A proline set within a helix marks the site studied here, a mostly helical surface of a NIPSNAP domain-containing protein from Pseudomonadota. The binder was a 116-residue nanobody. All structures and outcomes were computed, so the effects on binding, however reasonable, remain unmeasured predictions.

Target sequence: MAIISRRVSTPLPGKAALTISRAKSLAEIMVRAGGGARVRKVIFGDGAGDIHLYVTFTDFTSGTKSAAAMSKDPQMAKWQAEREAEPSSHLRGPEVYRTAFGEPSMKPVILQRTYSIDRANVQNALALMPELQGIVGETPLMAVLPTIARAMDEMLIVYYFDSLEHFGVQLDEVAMSPEFQKLVTKASTYGTLKNSRLLAAVD

Starting nanobody: QVQLQESGGGLVQPGGSLRLSCAASGDIFSFLAMGWYRQSPGKQRELVATITSKGKTYHVYSVKGRFTISRENAKNAWYLQMNSLKPEDTGVYYCHALDEDYIQSWGQGTQVTVSS

The predicted pose of the binder on its target:
């Protein structure tokens, strides 16, 4: 099991570059505190233009130790002061998720699909994940569930790609396949696909 | 409806081994996936390991390197080899199958107890 925190920044007009720069600065603080960090921009779909900061930990204990270390880091105080002096974005989070299938990857491109799902259906939906991994082959994927988040009735399916070109090939060859479509049809009996987004690394 | 029956559970000391077996009442050739779940005291049932019809395996991180799922189509069975058992592996183990229509089948459960 891995723990993933997500912060989402919606840049103010003309502030996209500053927002990315600040997300990278926060990512460096998180790495010093023991987390794996990645900054991605939403390229397509829901929230296009938003900047996401993802931080991974091996467990909740390591995550809380890193949060404590971060709160004492002088660079954190500096980061907060700079953000207050010149606002760049509307910041949401952090929200905390846990893996229920698969593992997080550092690959630069992700497709994120968010399902609304009742608790009673979560086990049935997760039981499809091994077959989904078989259909997509070597493409890394994971399923994550909210632990501390605004929406607790969600399940996120995340696919990892080496590049936008790799994503395009996989969409044409796999996502359009009869096997994939049959599985997605069955999955729709457990939950509702609410949104989809493609993100690319900017770090 | 396919019926599943677990066997091979029991009491074992820490560091010991057990092999769980799941026997299906019918042909497993058409199953998309076969797996093992466990329910520890006071916790929800959780995935342990799966094997797909194409032979691809998945093991949750906590059992990786210690547990191995396998299947034997000729016997309509699949197995969980559990090595280096720890007290936290204690629970009821259920076998699970997903057929080609995505209908799920569950066994009755077999108790595994790891204690000195």
């Amino acid at each position: 099991m891995a723990i993933i925190s997500r912060r989402v920044s919606t840049p103010l007009p003309g502030k996209a570059a500053l927002t990315i720069s600040r997300a990278k600065s926060l990512a460096e603080i998180m790495v010093r505190a023991g987390g794996g960090a990645r900054v991605r921009k939403v390229i397509f779909g829901d929230g296009a233009g938003d900047i996401h900061l993802y931080v991974t930990f091996t467990d909740f204990t390591s995550g809380t130790k890193s949060a404590a270390a971060m709160s004492k880091d002088p660079q954190m105080a500096k980061w907060q002061a700079e953000r207050e002096a010149e606002p760049s974005s509307h910041l949401r989070g952090p929200e905390v998720y846990r893996t229920a299938f698969g593992e997080p990857s550092m690959k630069p491109v992700i497709l994120q699909r968010t399902y609304s799902i009742d608790r009673a259906n979560v086990q049935n939906a997760l039981a499809l994940m091994p077959e989904l991994q078989g259909i997509v082959g070597e493409t890394p994927l994971m399923a994550v569930l909210p632990t501390i988040a605004r929406a607790m009735d969600e399940m996120l399916i995340v696919y990892y790609f080496d590049s936008l070109e790799h994503f395009g090939v996989q969409l044409d060859e796999v996502a359009m396949s009869p096997e994939f479509q049959k599985l997605v049809t069955k999955a729709s009996t457990y939950g509702t696909l609410k949104n989809s987004r493609l993100l690319a690394a900017v770090d | 409806q396919v019926q599943l029956q677990e066997s091979g559970g029991g009491l074992v000391q820490p560091g010991g081994s057990l092999r769980l077996s799941c026997a299906a009442s019918g042909d497993i050739f058409s199953f998309l996936a076969m797996g093992w779940y466990r329910q520890s005291p006071g916790k929800q049932r959780e995935l342990v390991a799966t094997i797909t019809s194409k032979g691809k395996t998945y093991h949750v991180y906590s059992v990786k390197g210690r547990f191995t799922i396998s299947r034997e189509n000729a016997k309509n069975a699949w197995y969980l080899q559990m090595n280096s058992l720890k007290p936290e592996d204690t629970g009821v183990y259920y076998c699970h199958a997903l057929d080609e229509d995505y209908i799920q089948s569950w066994g009755q459960g077999t108790q595994v107890t790891v204690s000195s």

Numbering runs sequentially along each chain and follows no antibody scheme. In the starting model, the binder's CDR2 residue T50 rested on that proline, target P130, while CDR3 reached target N124, L128 and the stretch from K182 to K186. Each variant was built on the best design so far, called the parent sequence.

## Variant 1: position 54

K54->H in CDR2 scored about level with the parent sequence and was not kept. The lysine had no stable partner, whereas the histidine lay against target G134. Binder Q104 meanwhile lost its packing with target N124, which may have offset the new contact.

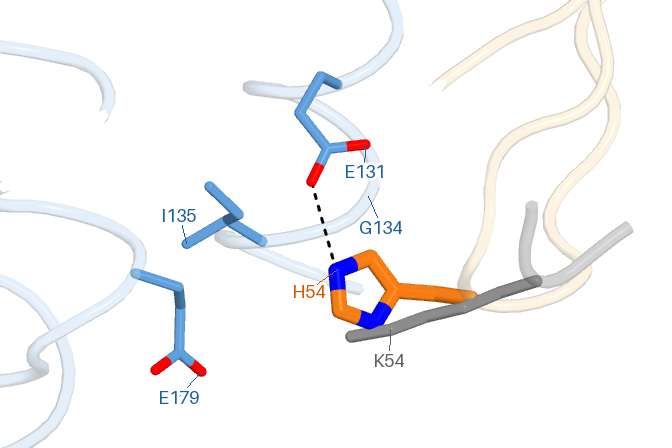
K54->H near target E131, G134, I135 and E179, with the old side chain gray, the new one orange and target residues blue. The close-ups each come from a single predicted structure, whose polar contacts are dashed; only those that persist from model to model count as bonds in the text.

## Variant 2: position 104

With Q104->L in CDR3, the modelled interaction got weaker. The glutamine had hydrogen-bonded to both the backbone and side chain of target N124. Leucine's side chain can do neither, and the variant could not be placed reliably on the target. Q104 stayed.

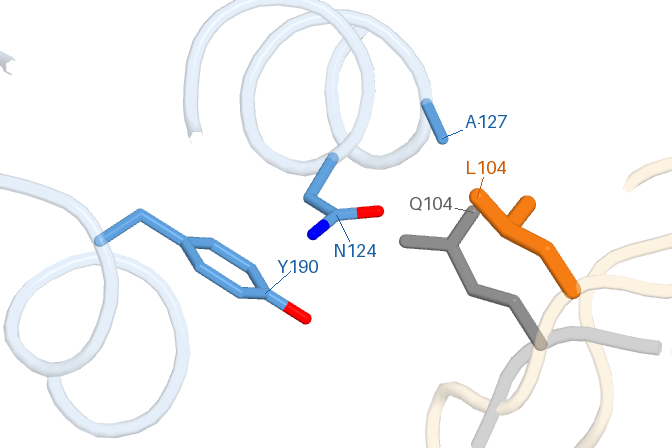
Q104->L beside target N124, A127 and Y190.

## Variant 3: position 32

L32->K in CDR1 was predicted to be advantageous and was carried forward. Lysine preserved the leucine's contact with target E131 and added a salt bridge to target E179. A long, positively tipped side chain plausibly suited these acidic neighbours better.

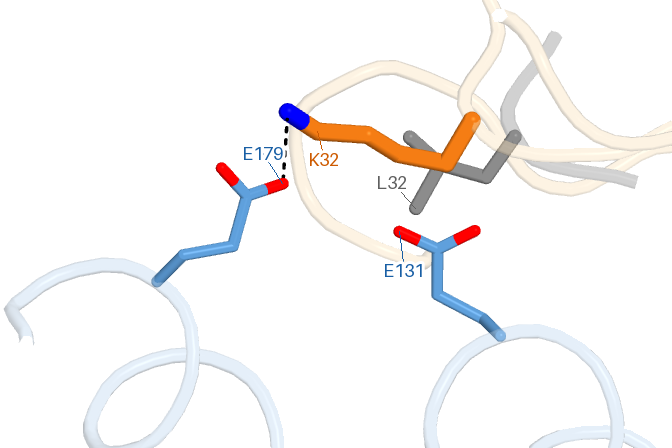
L32->K with target E131 and E179.

## Variant 4: position 58

Y58->S in CDR2 scored above the parent sequence and replaced it. The tyrosine had leaned on target F101, while serine had no lasting contact. Elsewhere, binder R45 met target Q123, L47 met P130 and H96 met A127. Removing the ring may have let the nanobody settle against this helix.

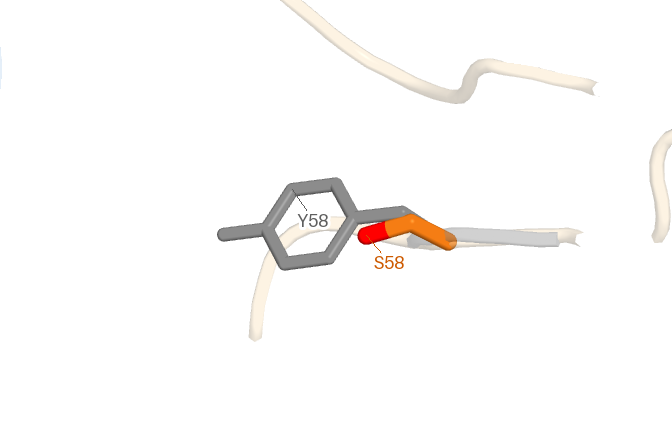
Y58->S, with the old binder laid onto the new pose and no target residue close enough to draw.

## Variant 5: position 102

Y102->R in CDR3 brought a large predicted loss and was discarded. The tyrosine had nestled among target L128, E131, K182, L183 and K186, and with arginine no dependable pose emerged. An aromatic ring probably suited the leucines and lysine stems, whereas arginine would bring positive charge near the lysine tips.

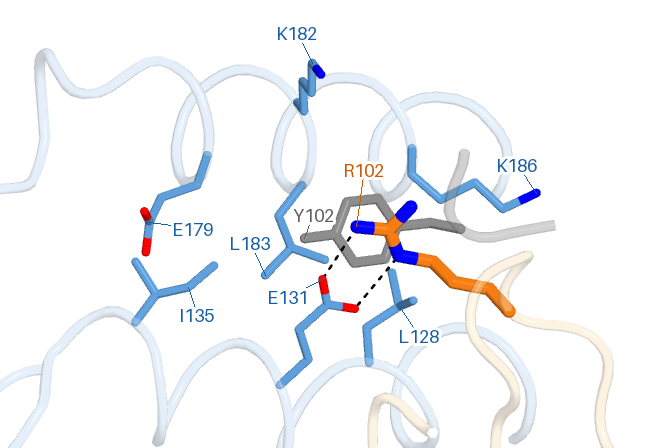
Y102->R among target L128, E131, I135, E179, K182, L183 and K186.

## Variant 6: position 32

K32->N scored far below the parent sequence, which kept its lysine. The contact with target E131 and salt bridge to E179 gave way to an uncertain pose. Since uncharged leucine had also reached E131, asparagine probably lacked enough hydrocarbon for packing as well as the charge.

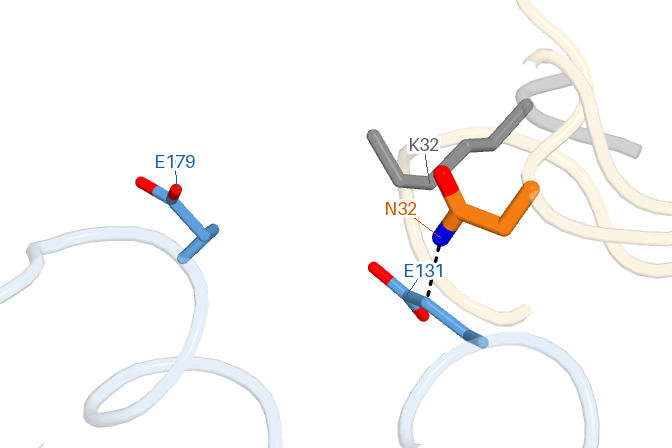
K32->N with target E131 and E179.

## Variant 7: position 56

K56->R in CDR2 was predicted to be tolerated, with no real change, and was not adopted. Neither side chain engaged the target consistently, so exchanging one positive residue for another had little to affect.

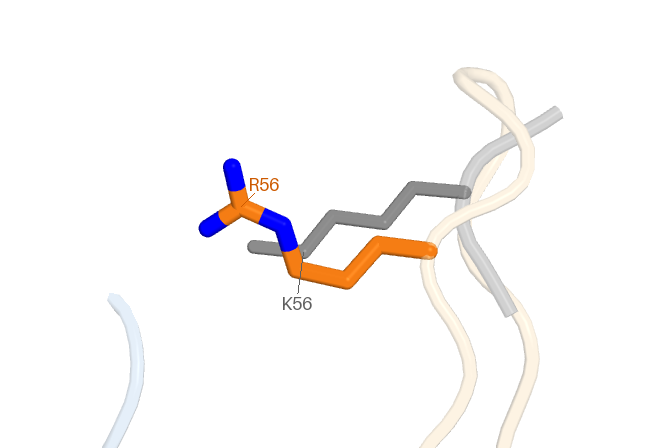
K56->R, with no target residue near enough to draw.

## Variant 8: position 104

The modelled interaction got much weaker with Q104->T, and the mutation was dropped. In this parent sequence, glutamine lay against target N124 and hydrogen-bonded to its backbone and to target Y190. The threonine variant had no trustworthy pose. Although polar, its short, branched side chain probably could not span those partners.

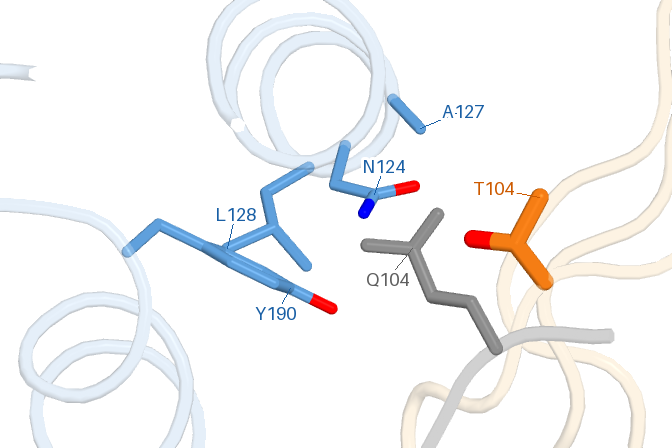
Q104->T beside target N124, A127, L128 and Y190.

## Variant 9: position 104

Q104->L, now on the parent sequence carrying K32 and S58, was predicted to be severely damaging and was rejected. The placement was again unreliable. Leucine offered bulk but no polar group to replace the glutamine's bonds to target N124 and Y190.

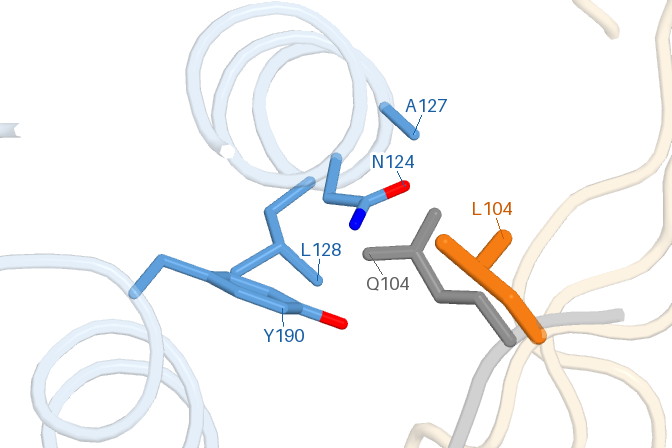
Q104->L near target N124, A127, L128 and Y190.

## Variant 10: position 98

L98->F in CDR3 scored well below the parent sequence and was set aside. Leucine had fitted against target L128 and E131, but phenylalanine left the pose unresolved. Both are hydrophobic, so the larger, rigid ring may have been too much for the space.

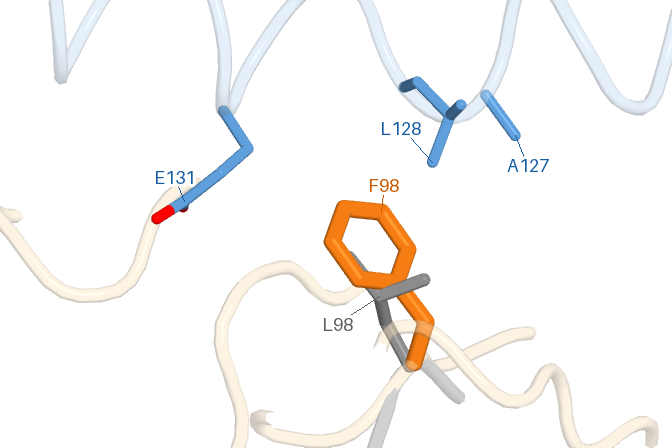
L98->F against target A127, L128 and E131.

## Variant 11: positions 33 and 104

A33->S/Q104->N gave a predicted gain, and both mutations entered the parent sequence. In CDR1, serine only grazed target E131, as alanine had. Asparagine kept the glutamine's contacts with target N124 and Y190. Binder W106 gained contact with target Q123, while Y102 lost L128. The shorter amide may have fitted more snugly, but this variant could not separate the two mutations.

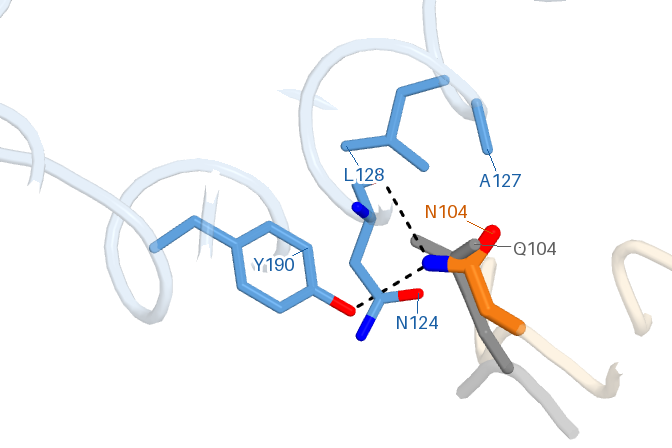
Q104->N with target N124, A127, L128 and Y190.

## Variant 12: positions 96 and 104

H96->S/N104->L, both in CDR3, made the modelled interaction far weaker and was not retained. Histidine had covered target A127, and asparagine had bonded to N124 and Y190. No convincing pose remained. Leucine at 104 had already been unfavourable alone, so the serine's share was unknown.

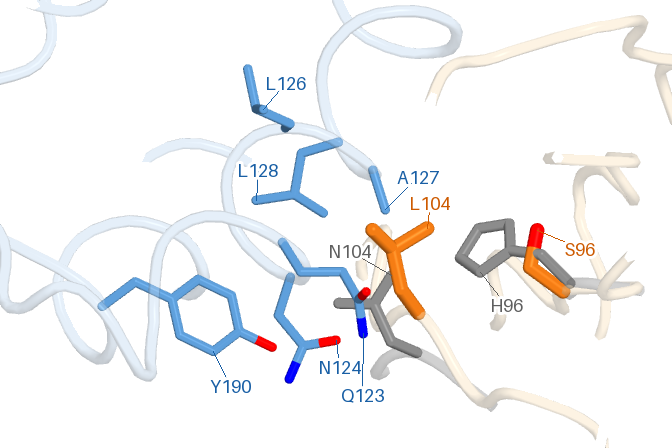
H96->S/N104->L laid onto the earlier design's pose, with target Q123, N124, L126, A127, L128 and Y190.

## Variant 13: position 104

A large predicted loss followed N104->R, so asparagine stayed. Arginine can donate hydrogen bonds, yet this variant found no well-defined position on the target. Its long, charged side chain probably could not fit where the compact amide had joined target N124 and Y190.

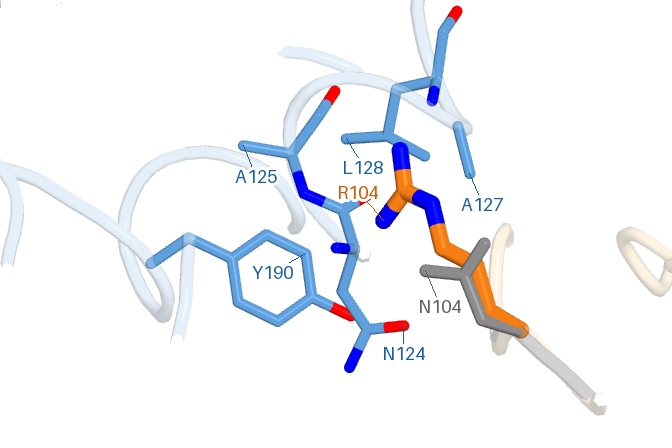
N104->R laid onto the earlier design's pose, with target N124, A125, A127, L128 and Y190.

## Variant 14: position 52

T52->I in CDR2 scored above the parent sequence and was carried forward. Threonine had made no persistent contact, whereas isoleucine rested on target P130, a natural partner for a nonpolar side chain. Neighbouring binder S53 also gained backbone and side-chain hydrogen bonds with target E131, suggesting that the loop was better seated.

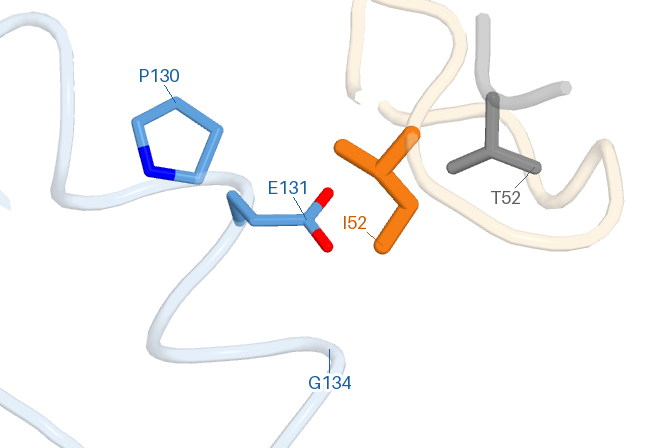
T52->I beside target P130, E131 and G134.

## Variant 15: positions 98 and 100

L98->H/E100->D in CDR3 was predicted to be highly damaging and was discarded. Histidine exchanged the leucine's packing with target L128 for a hydrogen bond to E131. Aspartate merely brushed target K182, where glutamate had made a backbone hydrogen bond.

The nanobody also shifted. Its Y61 reached target M1, T99 and G102, while R45 lost target Q123 and S53 lost E131. The new contacts apparently did not compensate, though neither mutation could be blamed individually.

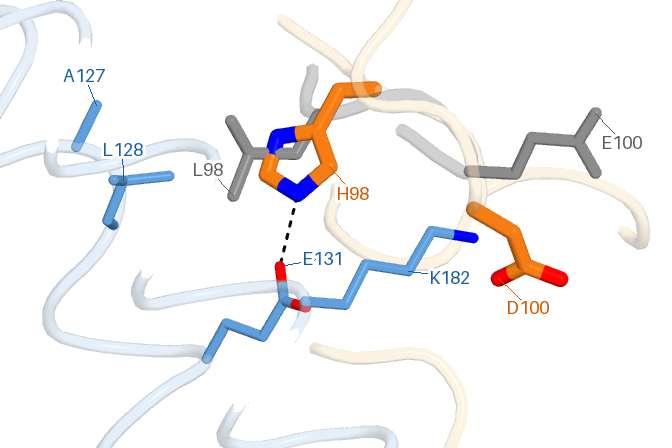
L98->H/E100->D with target A127, L128, E131 and K182.

## Variant 16: position 104

Reverting with N104->Q weakened the modelled interaction, and N104 was retained. Both amides made the same contacts with target N124 and Y190, so these did not explain the difference. The comparison did isolate an advantage for asparagine in this background, perhaps from its shorter, less flexible side chain.

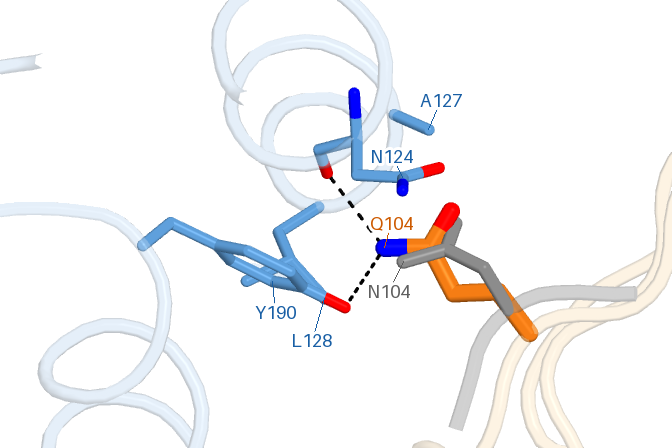
N104->Q near target N124, A127, L128 and Y190.

## Variant 17: positions 32 and 98

K32->L/L98->I scored far below the parent sequence and was not kept. Lysine had lain against target E131, by now without its salt bridge to E179, and leucine against target L128. The variant's pose was uncertain. Leucine at 32 had ranked below lysine earlier, and isoleucine's branch near the backbone may have fitted poorly, but their contributions were not separable.

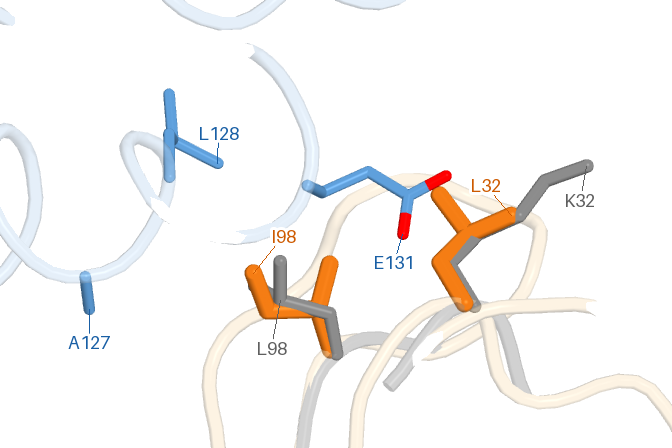
K32->L/L98->I laid onto the earlier design's pose, with target A127, L128 and E131.

## Variant 18: position 56

K56->R, tried on the updated parent sequence, gave neither a predicted gain nor a loss and was not adopted. Lysine had no regular partner, and arginine only skimmed target G134, consistent with a position at the edge of the interface.

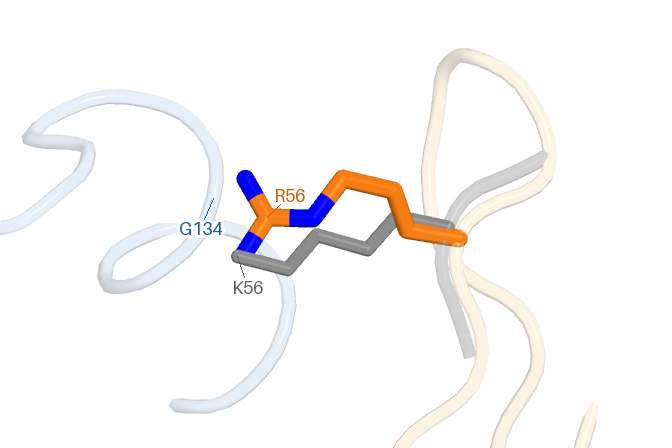
K56->R near target G134.

## What the predictions favor

The best design was variant 14, carrying L32->K/A33->S/T52->I/Y58->S/Q104->N. It scored far above the starting nanobody, with a confidently modelled interface.

Final sequence: QVQLQESGGGLVQPGGSLRLSCAASGDIFSFKSMGWYRQSPGKQRELVATIISKGKTSHVYSVKGRFTISRENAKNAWYLQMNSLKPEDTGVYYCHALDEDYINSWGQGTQVTVSS

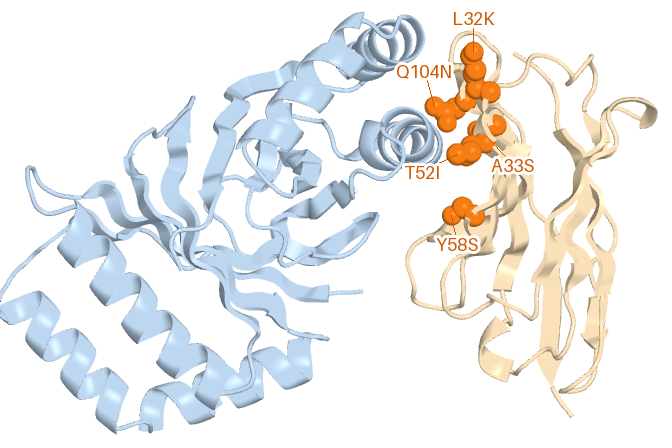
The final complex, with the target pale blue, the binder pale orange and side chains that differ from the start as orange spheres.

The predictions favor a binder that follows the target helix from Q123 to E131 and also reaches K182 to Y190. Binder position 104 needs a neutral amide, preferably asparagine, to link target N124 and Y190. Position 102 favors tyrosine against target K182, L183 and K186, and position 98 a leucine against L128. Lysine at 32 suits the acidic surface around target E131, while isoleucine at 52 covers P130 and appears to help binder S53 bond to E131. At 58, a small serine is preferred to tyrosine.

In the final model, binder R45, H96 and W106 gave support around target Q123 and A127, and T50 lay on P130. The backbone of binder E100 and a salt bridge from D101 engaged target K182. The exchanges tried at 54 and 56 mattered little. The predictions argue against leucine, threonine or arginine at 104, arginine at 102, phenylalanine at 98 and asparagine at 32.